Interviewer: The target is a pyridoxamine 5'-phosphate oxidase family protein from Novosphingobium sp.

Target sequence: MKPEIRDAFWQALARSPIVMLRLAGAGERTEHALANPMTAQIDSNAAGCVWFFMSRDSALAAGGPAQADFSATGHDVFAVLEGELVEEVDPAVFDRFFTEEVAAWFVGDKASDEALLMRFDIANAEVWMKDLWVSGLLRCLTGQAQQKGDHDSGPIS

Starting minibinder: MVTFKQLLEKVEEKLSDFLEDKEKIKEAFEERMEEIKDEEEQEKAKEKFKKALAELRKPYKSILVDYLDILIVEDPDIKETVDDLKEILR

This is the structural model for those sequences.
């Protein structure tokens, strides 16, 4: 992926880290295929993945192939991420992300026992730079040359 | 946690963005059609317009439909309104 598009994606996700996450193979519009709004945990030193806290009872806890759809606040970035959802087993990673804000999600006896940390290993991303992409559609209609840098796909790392 | 209010605000923002972008594409198409006199070139421009709208809908449809479906789960009384909004995205 072009570095400027990759960097724009990570900056936009950091500003507004909400994605719609679903397991693959349930992609039909059924009640079982419902996407889940999830908050991504980001480590700028760990390119190529993001993490999600969830209840151990979540359907997403089954893991496996997954898709995350992202739309930045404002007219900045759209992204579709494909990859693998797996349990994060390193307690140091868990502790790094398990803030008081996250712990408040898991009201109960011991929030750290109820919280599951899943890692989403991103295999492919398709990223649109929305303003450039819309400008490219307009240029196509007016017969002008195709612009560059409005859209790309590939590895995100 | 993502709240119902946050979901509704996101839907409102992205639907407004889609309608704004769609209007920009429509206006550019109408302006281009006024410049073209050749019938064959007019048909090419119409096909480019249809393609541009289809490309515009792809990311908006993927994201907005998911948000709209969650809103129905949270408040089933809005289902008819959500179904009307989904039609706008077709």
């Amino acid at each position: 992926m072009k570095p400027e598009i990759r960097d724009a994606f990570w900056q936009a996700l950091a500003r507004s880290p909400i994605v719609m996450l679903r397991l693959a193979g349930a992609g039909e519009r059924t009640e079982h295929a419902l996407a889940n709004p999830m908050t991504a945990q980001i480590d700028s030193n760990a390119a190529g993945c993001v993490w999600f806290f969830m209840s151990r009872d979540s359907a997403l806890a089954a893991g496996g192939p997954a898709q995350a759809d992202f739309s930045a606040t404002g007219h900045d970035v759209f992204a579709v991420l494909e990859g693998e959802l797996v349990e994060e087993v390193d307690p140091a990673v868990f502790d790094r992300f398990f803030t008081e804000e996250v712990a408040a999600w898991f009201v109960g006896d011991k929030a750290s026992d109820e919280a599951l940390l899943m890692r989403f290993d991103i295999a492919n991303a398709e990223v649109w730079m929305k303003d450039l992409w819309v400008s490219g559609l307009l240029r196509c209609l007016t017969g002008q040359a195709q612009q560059k840098g409005d859209h790309d796909s590939g590895p995100i790392s | 946690m993502v709240t119902f209010k946050q979901l509704l605000e996101k839907v409102e923002e992205k639907l407004s963005d889609f309608l704004e972008d769609k209007e920009k594409i429509k206006e550019a198409f109408e302006e281009r059609m006024e410049e073209i006199k050749d019938e064959e070139e007019q048909e090419k421009a119409k096909e480019k317009f249809k393609k541009a709208l289809a490309e515009l809908r792809k990311p908006y449809k993927s994201i907005l439909v998911d948000y709209l479906d969650i809103l129905i789960v949270e408040d089933p009384d809005i289902k008819e309104t959500v179904d009307d909004l989904k039609e706008i995205l077709r």

How does the binder sit?

Designer: Its first two helices lie across the target's strands around M20, S71 and F78, and reach a helical patch at target L137 and L141. Every structure and binding outcome here is a prediction, with no measured affinity behind it.

Interviewer: Take the first step, I63→R. Binder I63, in helix 2, rests against target S71 and F78.

Designer: It ranks worse, with no reliable pose. A long, charged side chain probably suits this partly nonpolar spot poorly.

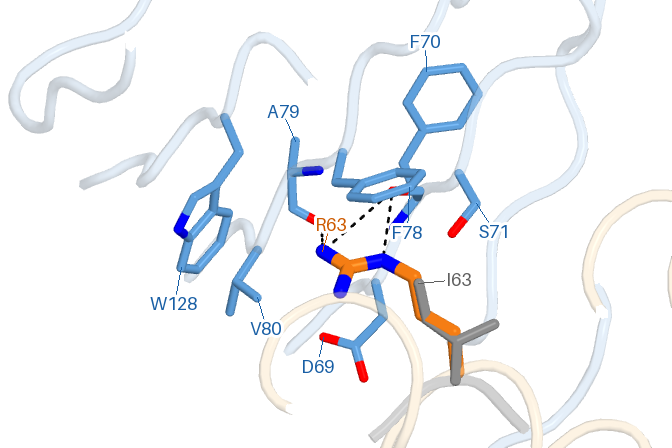
I63→R near target D69, S71 and F78, with the old side chain gray, the new one orange and target residues blue. These views use one predicted model apiece and draw its polar contacts as dashes; the description keeps to bonds found in a majority of the models.

Interviewer: And E13→D? This helix 1 glutamate touches target T73 and hydrogen-bonds to the backbone of G74.

Designer: The ranking holds about level. Aspartate keeps both contacts, so the extra length seems unnecessary. The starting design remains the working design.

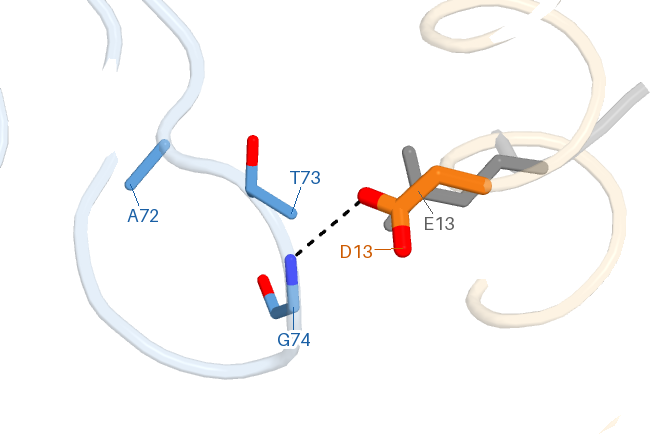
E13→D beside target T73 and G74.

Interviewer: What about K48→M with P59→A, in helix 2? The lysine grazes target C140 and L141, and the proline meets target F78 and W133.

Designer: There is little change. Methionine settles against its two neighbors, while alanine keeps only target W133. Gains and losses may cancel, and neither replacement is kept.

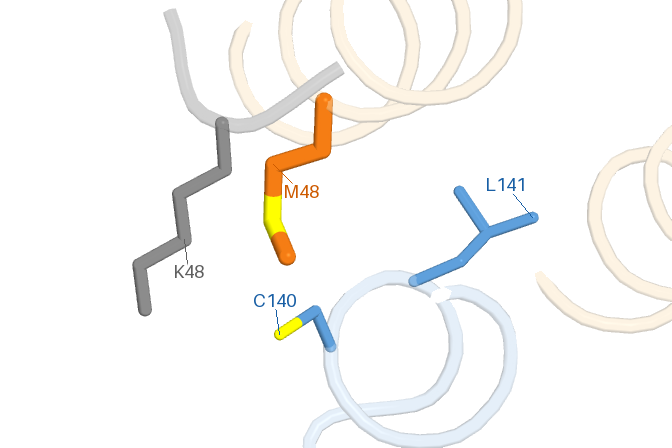
K48→M beside target C140 and L141.

Interviewer: E80→D is in helix 3, where the glutamate has no lasting target contact.

Designer: It ranks about the same and is set aside. Aspartate also stays clear of the target, which likely explains the indifference.

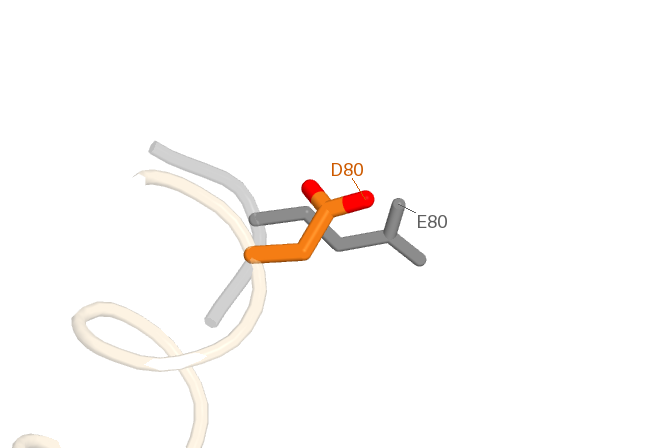
E80→D, with no target residue near enough to draw.

Interviewer: How about I70→Q? That helix 2 isoleucine lies against target M20 and P37.

Designer: Predicted binding is far weaker, and the pose becomes uncertain. A polar amide is presumably a poor partner for those nonpolar side chains.

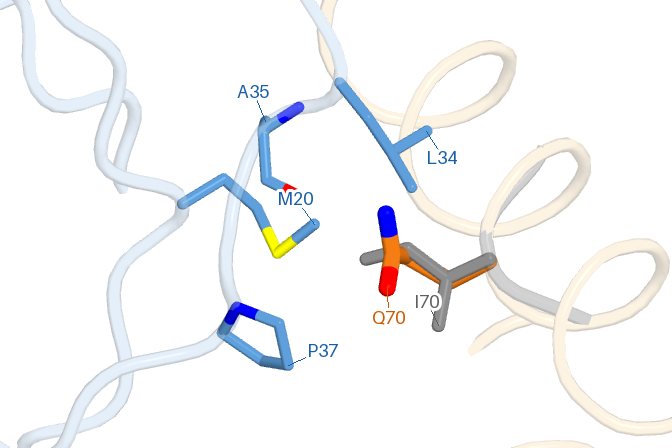
I70→Q, overlaid on the earlier pose, near target M20 and P37.

Interviewer: Suppose E13→F replaces the glutamate at target T73 and G74.

Designer: The result is essentially unchanged, so glutamate stays. The ring gives up the hydrogen bond but leans on target T73 and H75, suggesting a tolerant position.

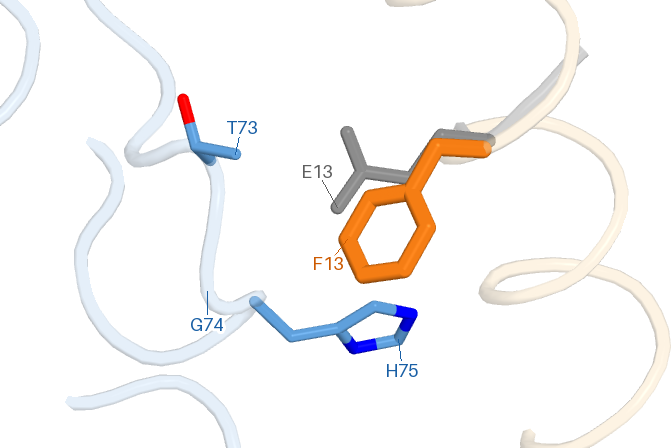
E13→F beside target T73, G74 and H75.

Interviewer: And I70→F, at the isoleucine touching target M20 and P37?

Designer: This ranks better and becomes the working design. The ring contacts target N36 and P37, and binder V73 now reaches target L34. A broader hydrophobic side chain probably covers this surface more fully.

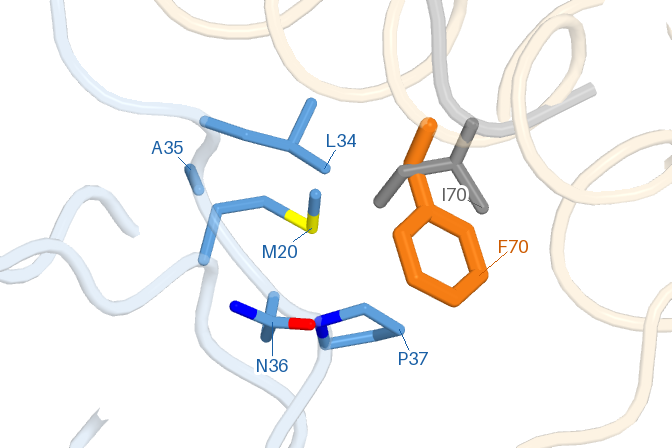
I70→F among target M20, L34, N36 and P37.

Interviewer: Then F70→K exchanges that ring, against target N36 and P37, for an amine.

Designer: It ranks far worse, and no dependable pose emerges. As with glutamine, the likely problem is a polar group on a nonpolar patch. Phenylalanine stays.

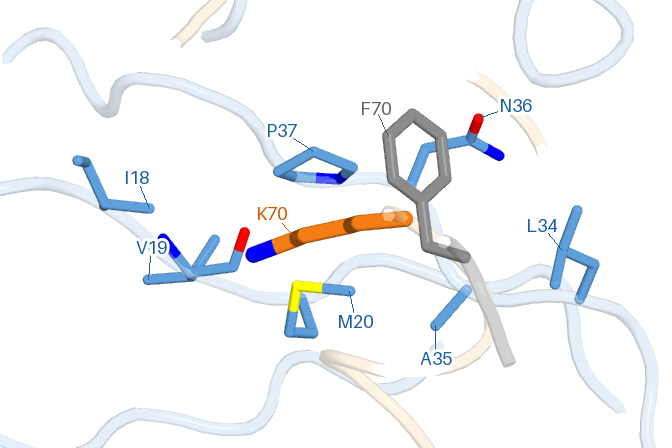
F70→K, overlaid on the earlier pose, near target M20, N36 and P37.

Interviewer: What of D21→L with K44→E? In helix 1, D21 forms a salt bridge with target K130 and touches V134. K44, in helix 2, has no consistent target contact.

Designer: The pair is predicted to bind more tightly, and both are carried forward. Leucine keeps target V134 but loses the salt bridge, while glutamate stays off the target. The contacts don't explain the gain, and neither replacement can take the credit alone.

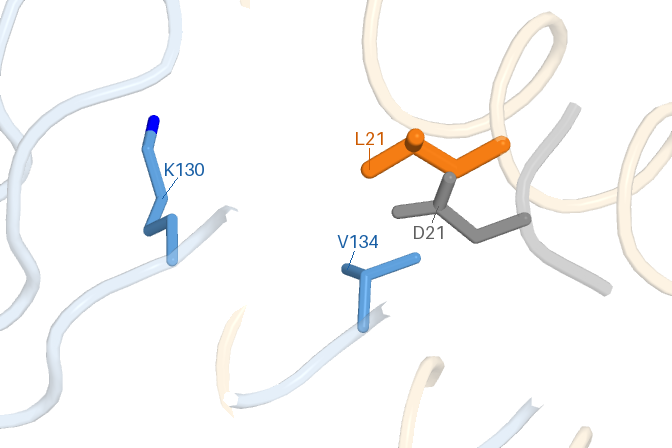
D21→L beside target K130 and V134.

Interviewer: Y67→F removes a hydroxyl from the helix 2 tyrosine resting on target M20.

Designer: The design ranks far worse. Phenylalanine still touches that methionine, so the contacts offer no clear reason. A polar tip may matter near target D69 and S71.

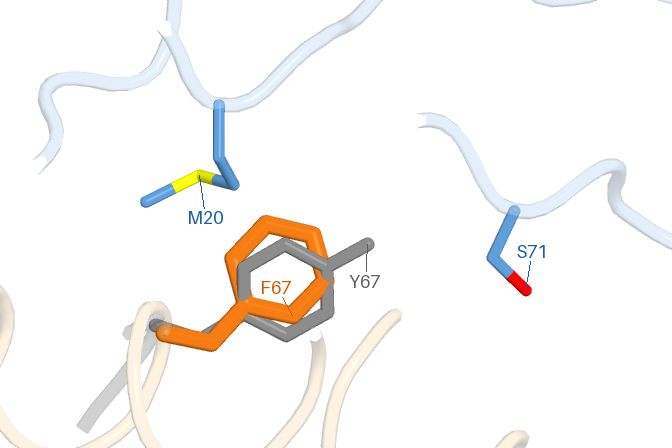
Y67→F near target M20 and S71.

Interviewer: And I63→V? In the working design, the isoleucine meets target M20, D69 and S71.

Designer: It is predicted to bind more weakly. Valine retains only target S71. Taken with the arginine result, this suggests a nonpolar side chain of isoleucine's reach fits best.

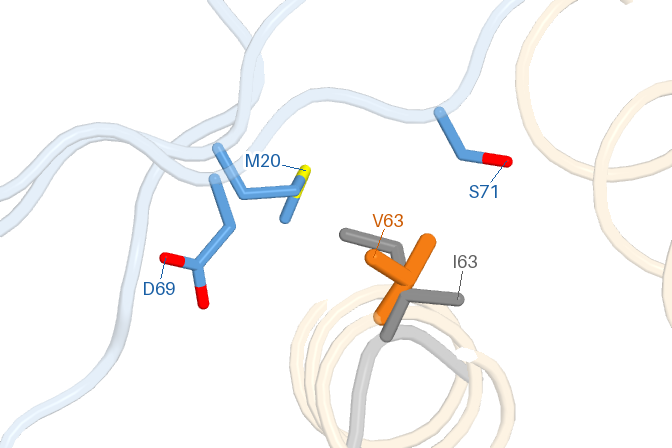
I63→V near target M20, D69 and S71.

Interviewer: Consider K14→W with E55→L. The helix 1 lysine hydrogen-bonds to target S71 and the backbone of A72, close to the like charge of target K130. The helix 2 glutamate touches target L137.

Designer: Together they rank far worse. Tryptophan keeps target S71 and adds H75 but loses the backbone bond, while leucine touches target W133 and L137. The bulky ring may disturb the fit along the loop, though either replacement could be responsible.

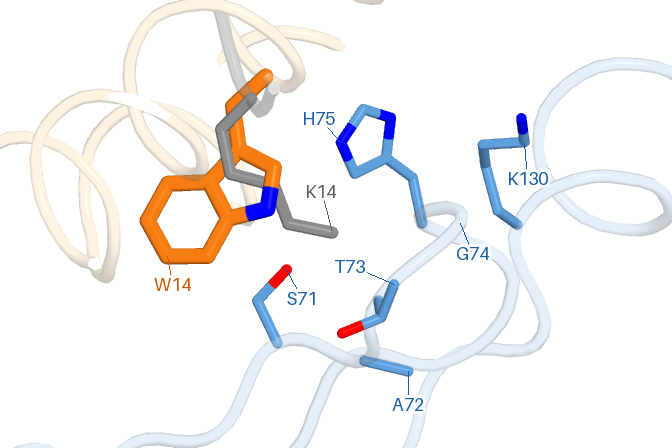
K14→W near target S71, A72, H75 and K130.

Interviewer: What does L7→R do? This helix 1 leucine sits against target P37.

Designer: Predicted binding is much weaker. Arginine still touches the proline, but binder I63 loses target M20 and D69. A charge here may unsettle the neighboring hydrophobic packing.

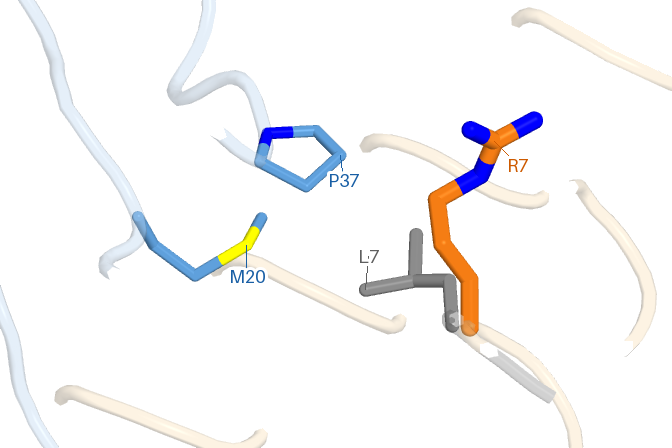
L7→R beside target M20 and P37.

Interviewer: Now A52→V with Y67→K, both in helix 2. The alanine touches target L141, and the tyrosine target M20.

Designer: The combination ranks better and becomes the working design. Valine contacts target L137 and C140. Lysine keeps target M20 and forms a salt bridge with target D69, plausibly supplying a polar tip that phenylalanine lacks. The two contributions can't be separated.

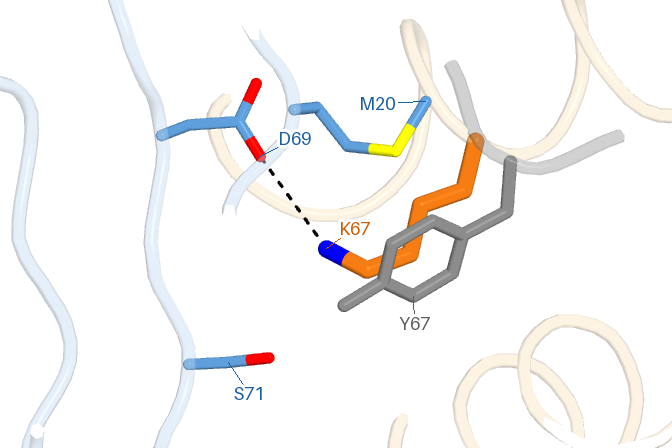
Y67→K near target M20, D69 and S71.

Interviewer: L21→D restores the original residue where leucine touches target V134.

Designer: Tighter binding is predicted, and aspartate is kept. It holds target V134 and regains the salt bridge with K130, the likely benefit. The earlier gain with leucine may therefore have come from K44→E, or the preference may depend on the surrounding residues.

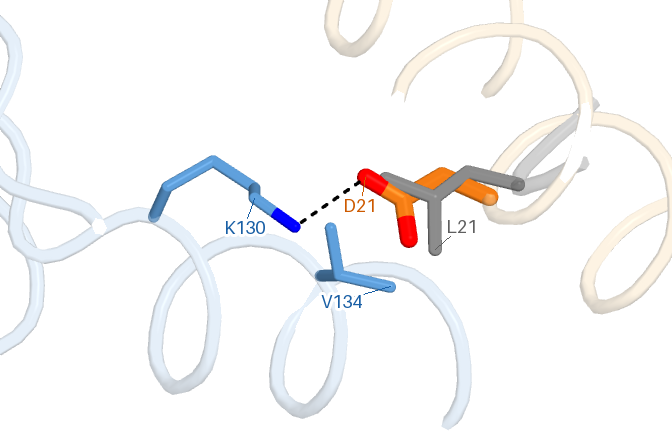
L21→D beside target K130 and V134.

Interviewer: What about E27→K in helix 1 with D84→E in helix 3? Neither original residue steadily touches the target.

Designer: The ranking barely moves, and neither is kept. Both new side chains also stay off the interface, which probably explains it.

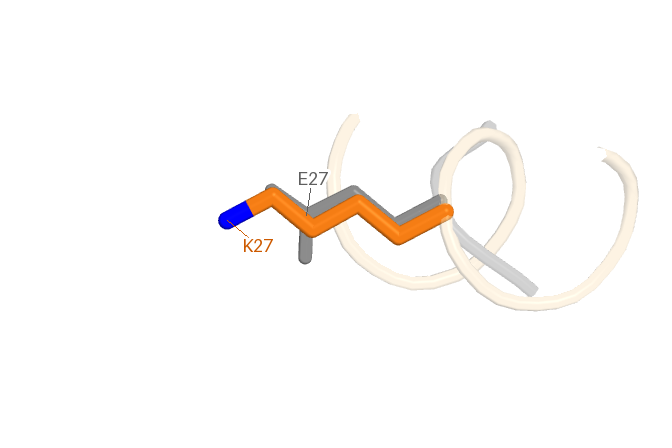
E27→K, with no target residue near enough to draw.

Interviewer: And Y60→M? This helix 2 tyrosine lies against target F78 and K130.

Designer: That ranks worse, so tyrosine stays. Methionine makes no lasting target contact, suggesting that the flexible chain cannot stand in for the broad ring.

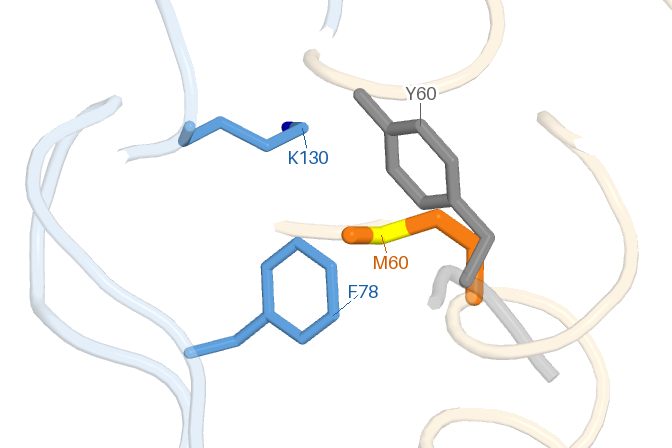
Y60→M near target F78 and K130.

Interviewer: Which design comes out best overall?

Designer: The one carrying K44→E, A52→V, Y67→K and I70→F, with D21 restored. It ranks far better than the start, and its predicted interface is confident.

Final sequence: MVTFKQLLEKVEEKLSDFLEDKEKIKEAFEERMEEIKDEEEQEEAKEKFKKVLAELRKPYKSILVDKLDFLIVEDPDIKETVDDLKEILR

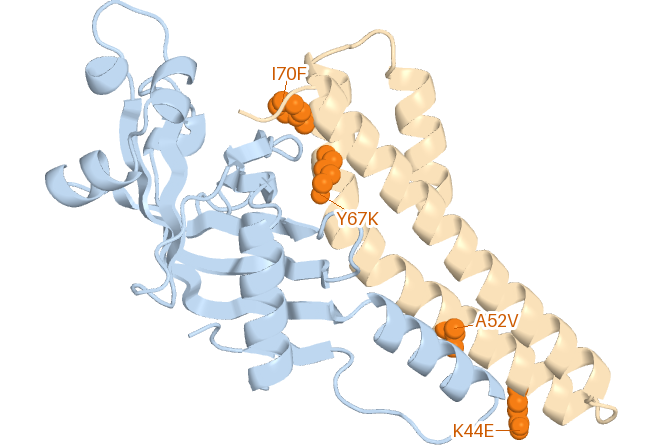
The final complex, with the target pale blue, the binder pale orange and side chains that differ from the start as orange spheres.

Interviewer: So what does this target want from a binder?

Designer: The predictions favor hydrophobic cover over target M20 and P37, from binder L7 and an aromatic F70. Around target F78, they favor isoleucine at binder position 63 and tyrosine at 60. Binder I25, V52 and L56 cover target L137, although the valine's benefit is not isolated.

Around that packing, they favor complementary charges: binder D21 with target K130 and, less certainly, binder K67 with target D69. Binder position 13 is tolerant, and the replacements at 27, 80 and 84 matter little.

They disfavor polar side chains at binder position 70, arginine at 7 or 63, valine at 63, methionine at 60, phenylalanine at 67, and the pairing of tryptophan at 14 with leucine at 55.